An arginine on one helix of the target, a ferritin-like domain-containing protein, was the most distinctive residue of this binding site. In the starting complex, a 92-residue minibinder surrounded it with side chains from two helices and a loop.

Target sequence: MMIKDAQELFMRLLSETNSAEKQMTRALPKMARAADDEKLVEAFQHHLEETQGQLERLEQAADSIPDIRIKRLKSHAMESLIQEGEELIDSTEKGPVRDAGLIAAAQKVEHFEIAAYGTLCELAEQLGHTKAKEILAETLKEEKSTDDKLSKLAKQNINRKAG

Starting binder sequence: HLSDDEVKEAARQLFEQLPYYVAARRAQELLGENGASDDAVDEFMDRFEAFLEEATGGEDIDQVDDDPELRAIMLRAANEFIDENLDEALNQ

Structure prediction before any mutation:
Amino acid sequence: MMIKDAQELFMRLLSETNSAEKQMTRALPKMARAADDEKLVEAFQHHLEETQGQLERLEQAADSIPDIRIKRLKSHAMESLIQEGEELIDSTEKGPVRDAGLIAAAQKVEHFEIAAYGTLCELAEQLGHTKAKEILAETLKEEKSTDDKLSKLAKQNINRKAG
Amino acid sequence: HLSDDEVKEAARQLFEQLPYYVAARRAQELLGENGASDDAVDEFMDRFEAFLEEATGGEDIDQVDDDPELRAIMLRAANEFIDENLDEALNQ
């Protein structure tokens, strides 16, 4: 199937990002249950709340543009990232080693999201979808903030004494 | 704790009333609140989602809500799986 213009690309990427956020909604509770450090658990639970708002913003962004609708398109990239996180959980015990792996897995997810929303914001600007850009930029800011929080937690986890 | 039959009914209503990804999140909470261990919740949800995806012909389960025919198939499969397997999860 051919993507013929930037508008079709925007709709496809928006739809794949919507799939990614739905997958995250299901995966974050699992990550929170697997984590050992209470601050990491709280970070996953908080991001689950943000992800719900991010799904709402994706719908709002689509609604702001005539002839755009979110389609049934899977984010295969997010599916693979989540699978890697599940494999990490299966090969570790609850504790600081698992927590380090969970933070690494979560940061990969955040960088995927930063790239996705950054691209969507740029396409929206080029296409003149000013309202959609404003809405999606709020999510981009949240993903960057979450990445910063995960970096801080990674430093704290490296400093934990062996149990 | 709710009884096993009450948890089953609550789980069925979650999937009937809410989009799949919201219901799946809440079902995990429901199981944990009613005695399922973390491992039991994870195992139940993994098997559940695999069962539903097979029943809907391999469709991405997060996308099923937008097709009334696929959603109806999903809900029948969900009720079947919940009836047959949720008790086991609550006792682990």

That arginine was R26. It shared a strongly basic surface with the target's K22, K30 and R33, in helices, and R72 and K74, in a loop. The binder laid its second helix across T25, P29, L48 and L55 of the target, faced R26, K30 and R33 with its third helix, and ran an acidic loop past K22, R26, R72 and K74.

None of these binders was made or assayed, and all structures and binding effects are computed predictions.

## Mutant 1: D62T

The binder's loop residue D62 lay against the target's K22 and R26, with a backbone hydrogen bond to the lysine and a salt bridge to the arginine. The predicted bottom line on D62T was much poorer binding. The mutant could not be placed reliably on the target. Threonine can form hydrogen bonds but has no charge, so the lost pairing with R26 was a likely cause.

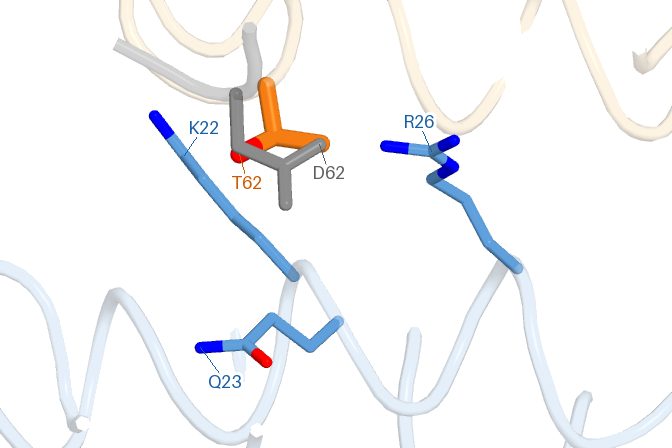
D62T near the target's K22, Q23 and R26, with the old side chain in gray, the new one in orange and target residues in blue. Only one of the repeated predictions is pictured each time, with dashes for its possible hydrogen bonds; the description keeps to bonds found in a majority of the models.

## Mutant 2: L90A

L90, near the end of the binder's fourth helix, had no lasting contact with the target. For L90A, the computed call was worse. Alanine made no lasting contact either, so the interface did not explain the decline. The leucine may have helped support the binder's own fold.

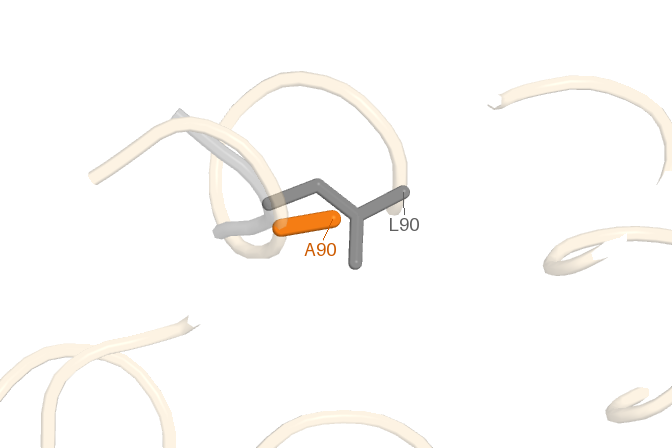
L90A, with no target residue near enough to be drawn.

## Mutant 3: Q28V

Q28, in the binder's second helix, rested on the target's P29 and hydrogen-bonded to R33. Q28V probably left the binder holding the target far less tightly, according to the prediction. No dependable bound arrangement emerged. Valine is shorter, is less comfortable in a helix and lacks the amide oxygen that can accept a hydrogen bond from arginine, any of which could have mattered.

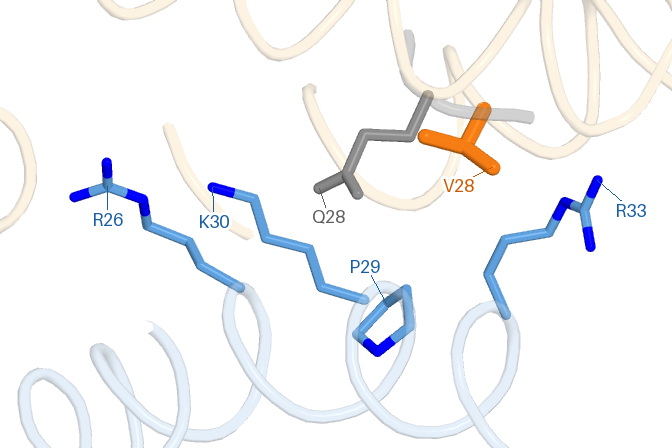
Q28V beside the target's R26, P29, K30 and R33.

## Mutant 4: D38S

D38, in the binder's third helix, leaned against the target's R33. Carrying D38S, the binder formed a modelled interaction much weaker than that of the best design so far, which was still the starting design. Its position on the target became uncertain. Although the aspartate had shown no salt bridge, its charge may have been useful so close to the target's R33 and K94.

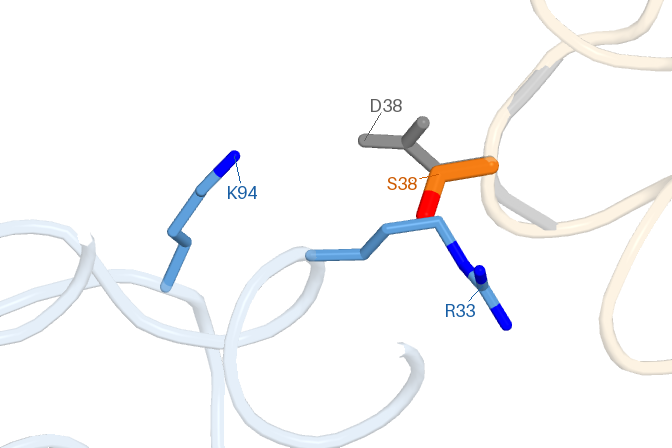
D38S, laid onto the earlier design's pose, with the target's R33 and K94.

## Mutant 5: D60N

The binder's loop residue D60 sat against the target's K74. With D60N, the binder was expected to bind far less avidly. The prediction did not settle on a credible complex. Asparagine has nearly the shape of aspartate but is neutral, which suggested that this part of the loop relied on negative charge.

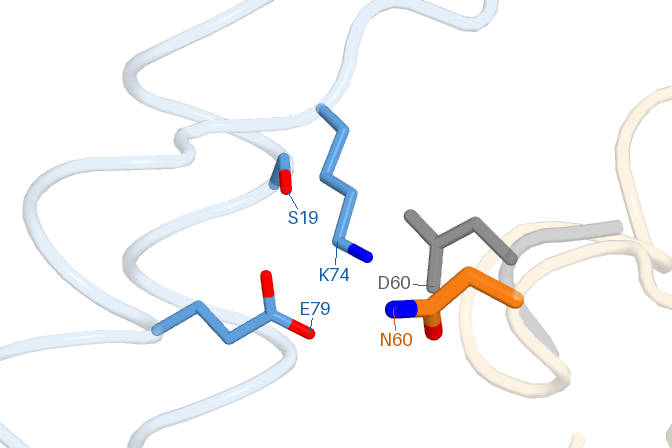
D60N among the target's S19, K74 and E79.

## Mutant 6: Q28R

This swap put arginine in place of the binder glutamine that touched the target's P29 and hydrogen-bonded to R33. The bottom line on Q28R was a steep fall in predicted binding. No trustworthy placement was found. Arginine, like valine, cannot accept a side-chain hydrogen bond from R33, a plausible common cause, and it also brought positive charge toward basic neighbours.

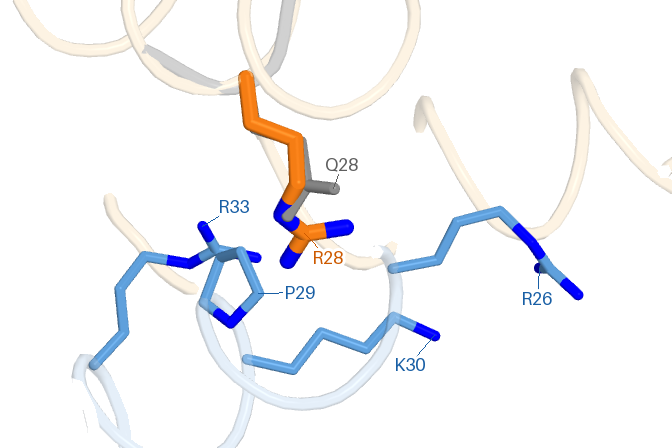
Q28R, laid onto the earlier design's pose, with the target's R26, P29, K30 and R33.

## Mutant 7: L70E

L70, in the binder's fourth helix, only grazed the target's R72. The computed call on L70E was far better, and this mutant became the best design so far.

E70 formed a salt bridge with R72, while the binder's D67 gave up its own. The binder's loop gained a backbone hydrogen bond from E59 to the target's K74, a contact between D62 and Q23, and a hydrogen bond from Q63 to the backbone of L73. The binder's Y20 lost touch with R26. A carboxylate anchored on a helix probably held R72 better than one on a loop, and may have helped seat the loop itself.

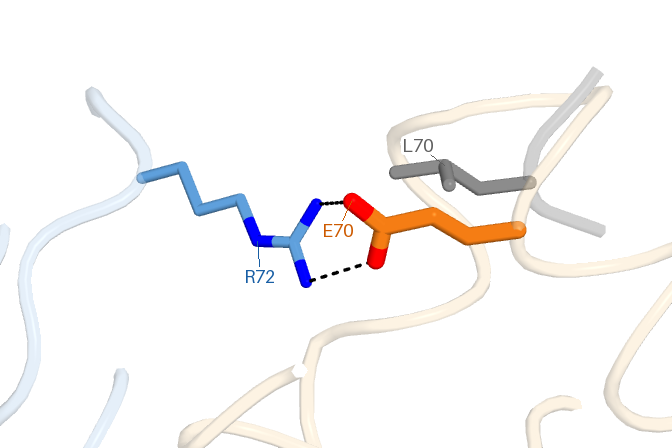
L70E next to the target's R72.

## Mutant 8: E49K

E49, in the binder's third helix, lay along the target's R26 and formed a salt bridge with it. Added to the L70E design, E49K probably loosened the predicted hold on the target a great deal. Lysine still touched R26, but now set one positive charge beside another, and repulsion was the likely penalty. The backbone hydrogen bond between the binder's Q63 and the target's R72 also disappeared.

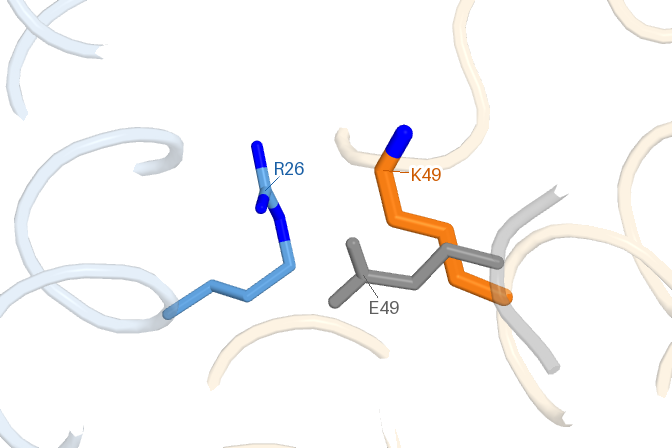
E49K next to the target's R26.

## Mutant 9: D62Y

In the best design so far, the binder's D62 touched the target's K22 and Q23 and kept its salt bridge to R26. Carrying D62Y, the binder formed a far weaker computed interaction. It had no well-defined place on the target. Small threonine and bulky tyrosine had now both fared badly here, pointing to the missing carboxylate more than to size.

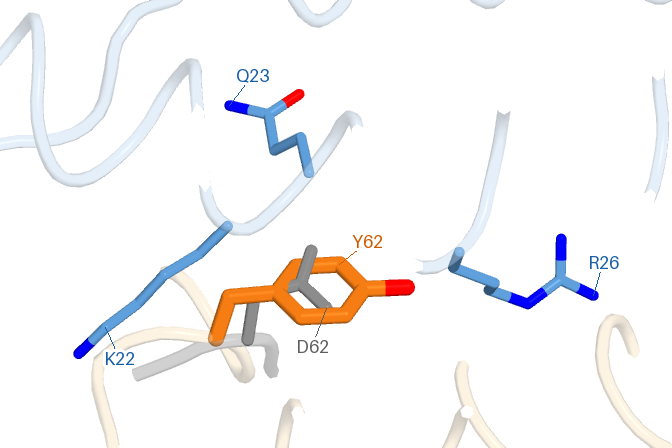
D62Y beside the target's K22, Q23 and R26.

## Mutant 10: D66Y

D66, in the binder's loop, rested against the target's R72. With D66Y, the binder was predicted to bind much less avidly. The resulting complex was too uncertain to interpret. The swap removed negative charge near R72 and added a large ring, and either change could have unsettled the loop.

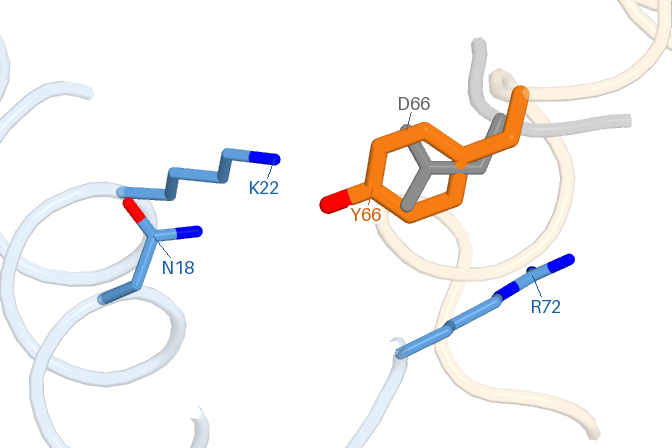
D66Y, laid onto the earlier design's pose, with the target's N18, K22 and R72.

## Mutant 11: D60G

The binder's D60 now made a backbone hydrogen bond to the target's R72 as well as touching K74. The modelled bottom line on D60G was much poorer binding.

Glycine scarcely reached either residue. Backbone hydrogen bonds were lost between the binder's E59 and the target's K74, between Q63 and R72, and between Q28 and R26. Glycine may have made the loop floppier, but loss of charge was the explanation that also fitted D60N.

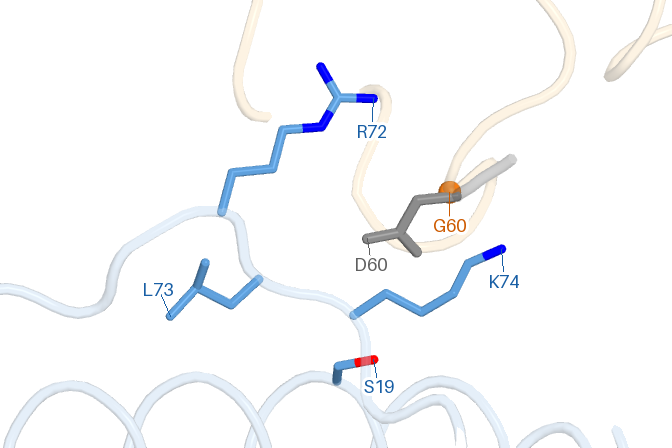
D60G among the target's S19, R72, L73 and K74.

## Mutant 12: E49Q/R76E

The binder's E49 was salt-bridged to the target's R26, while R76, in the binder's fourth helix, had no persistent target contact. For E49Q/R76E, the predicted call was worse.

Q49 hydrogen-bonded to R26, and E76 stayed clear of the target. The binder's Y20 regained R26, but its loop lost the contacts of E59 with K74, D62 with Q23, and Q63 with R72. Giving up the salt bridge might have been costly, as might reversing a charge elsewhere on the binder, and the two effects could not be separated.

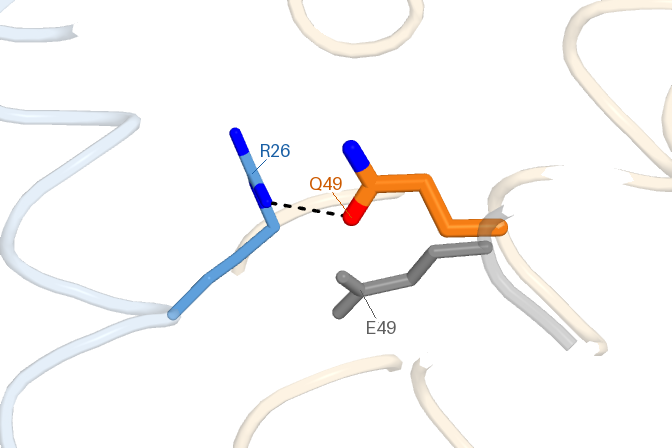
E49Q, from the E49Q/R76E mutant, next to the target's R26.

## Mutant 13: Y21P/D38N

Y21, in the binder's second helix, spread its ring over the target's K22, T25 and L55, and the binder's D38 touched R33. In the prediction, Y21P/D38N probably left the binder far less tightly bound. No convincing complex formed. Proline removed the ring and could have distorted the helix, while asparagine removed the same charge as D38S had. Either swap might have been enough.

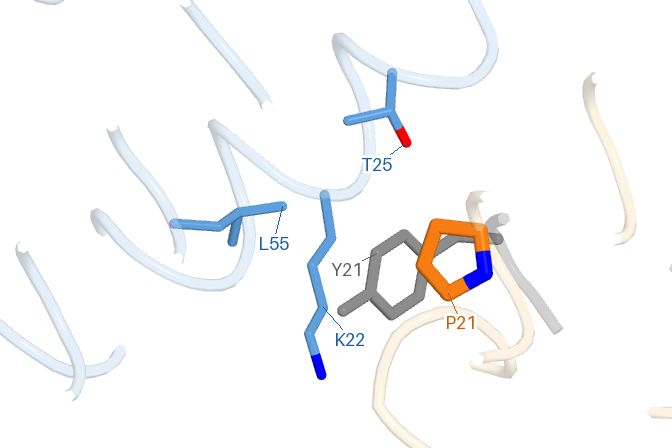
Y21P beside the target's K22, T25 and L55.

## Mutant 14: R25A

The binder's R25, in the second helix, stretched across the target's T25, P29 and L48. Carrying R25A, the binder formed a stronger predicted interaction than the best design so far, and took its place.

A25 kept the contacts with T25 and P29 but no longer reached L48. Backbone hydrogen bonds from the binder's E59 to K74 and Q63 to R72 were also lost, so added contacts did not account for the gain. Alanine favors helices, and it probably fitted this uncharged patch well while removing a positive charge that faced a basic target.

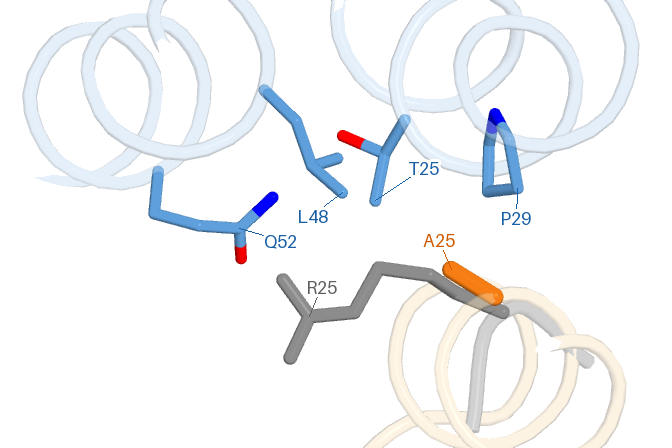
R25A among the target's T25, P29, L48 and Q52.

## Mutant 15: D67E

In the L70E/R25A design, the binder's loop residue D67 only brushed the target's R72. With D67E, the binder was expected to bind about as before, and the swap was not kept. The longer glutamate made equally marginal contact. The charge was preserved, and with the binder's E70 already serving R72, extra reach apparently offered little.

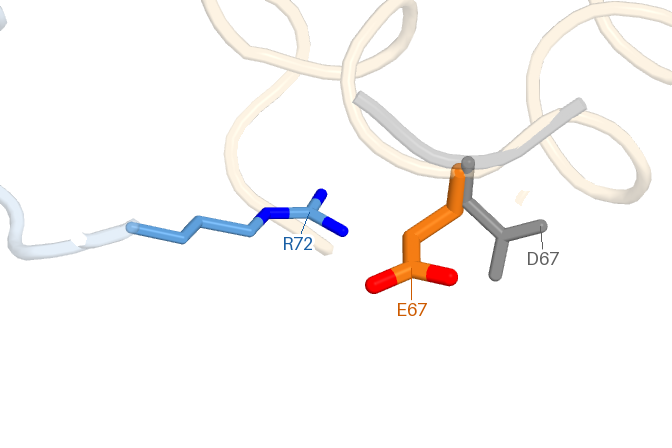
D67E next to the target's R72.

## Mutant 16: Y21F

The binder's Y21 still covered the target's K22, T25 and L55. The bottom line on Y21F was essentially unchanged predicted binding, so tyrosine stayed.

Phenylalanine covered the same residues, suggesting that the ring did the work and the hydroxyl was dispensable. The binder's loop picked up a backbone hydrogen bond from E59 to K74 and contacts from Q63 to K22 and D66 to R72, with no evident benefit.

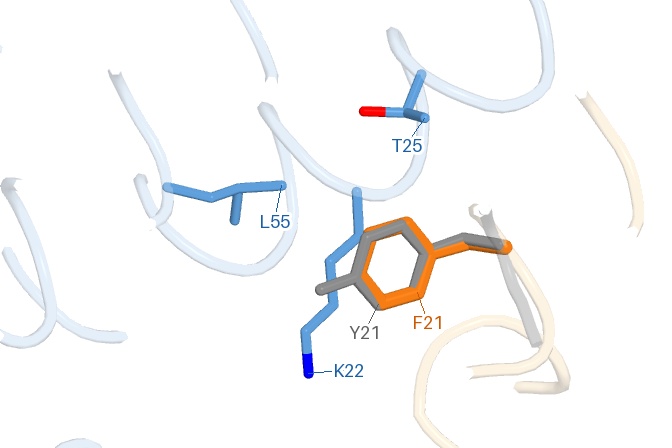
Y21F beside the target's K22, T25 and L55.

## Mutant 17: Q13R/E49Q

Q13, in the binder's first helix, had no regular contact with the target, and the binder's E49 remained salt-bridged to R26. The computed call on Q13R/E49Q was better, and both swaps were kept.

R13 stayed out of the interface. Q49 lay against R26 and hydrogen-bonded to it, and the binder's Q63 gained contact with the target's K22. A neutral amide may have sufficed because D62 still supplied a counter-charge to R26. However, E49Q had earlier accompanied a decline, with a different partner swap and before R25A, so neither swap could be credited alone.

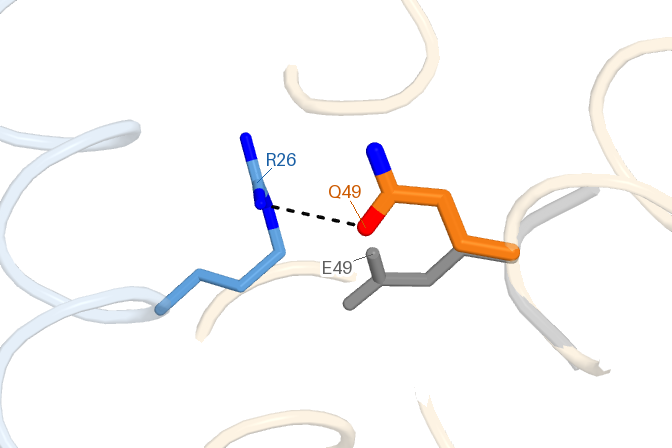
E49Q, from the Q13R/E49Q mutant, next to the target's R26.

## What the site asked of a binder

The best design overall carried Q13R/R25A/E49Q/L70E. It was predicted to bind far better than the starting design, with a confidently modelled interface.

Final binder sequence: HLSDDEVKEAARRLFEQLPYYVAAARAQELLGENGASDDAVDEFMDRFQAFLEEATGGEDIDQVDDDPEERAIMLRAANEFIDENLDEALNQ

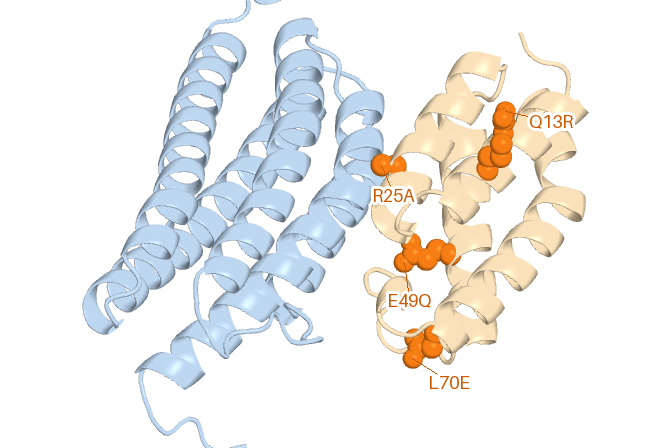
The whole final complex, with the target in pale blue, the binder in pale orange and side chains that differ from the start as orange spheres.

The predictions favored acidic side chains facing the target's basic residues. On the binder, that meant D62 against R26, E70 against R72, D60 beside K74, and D38 touching R33 and salt-bridged to K94. The binder's D42 also paired with R33, although it was never varied. Hydrogen-bond acceptors completed this polar network, with glutamine at binder position 28 for R33 and glutamine or glutamate at 49 for R26.

Over the less polar patch of the target, formed by T25, P29 and L55, the predictions favored an aromatic ring at binder position 21, either tyrosine or phenylalanine, and small alanine over arginine at 25.

They argued against neutral replacements at binder positions 38, 60 and 62, tyrosine at 66, valine at 28, and shortening L90, despite its distance from the target. They also argued against positive charge at 28 or 49, where it would face the target's own arginines.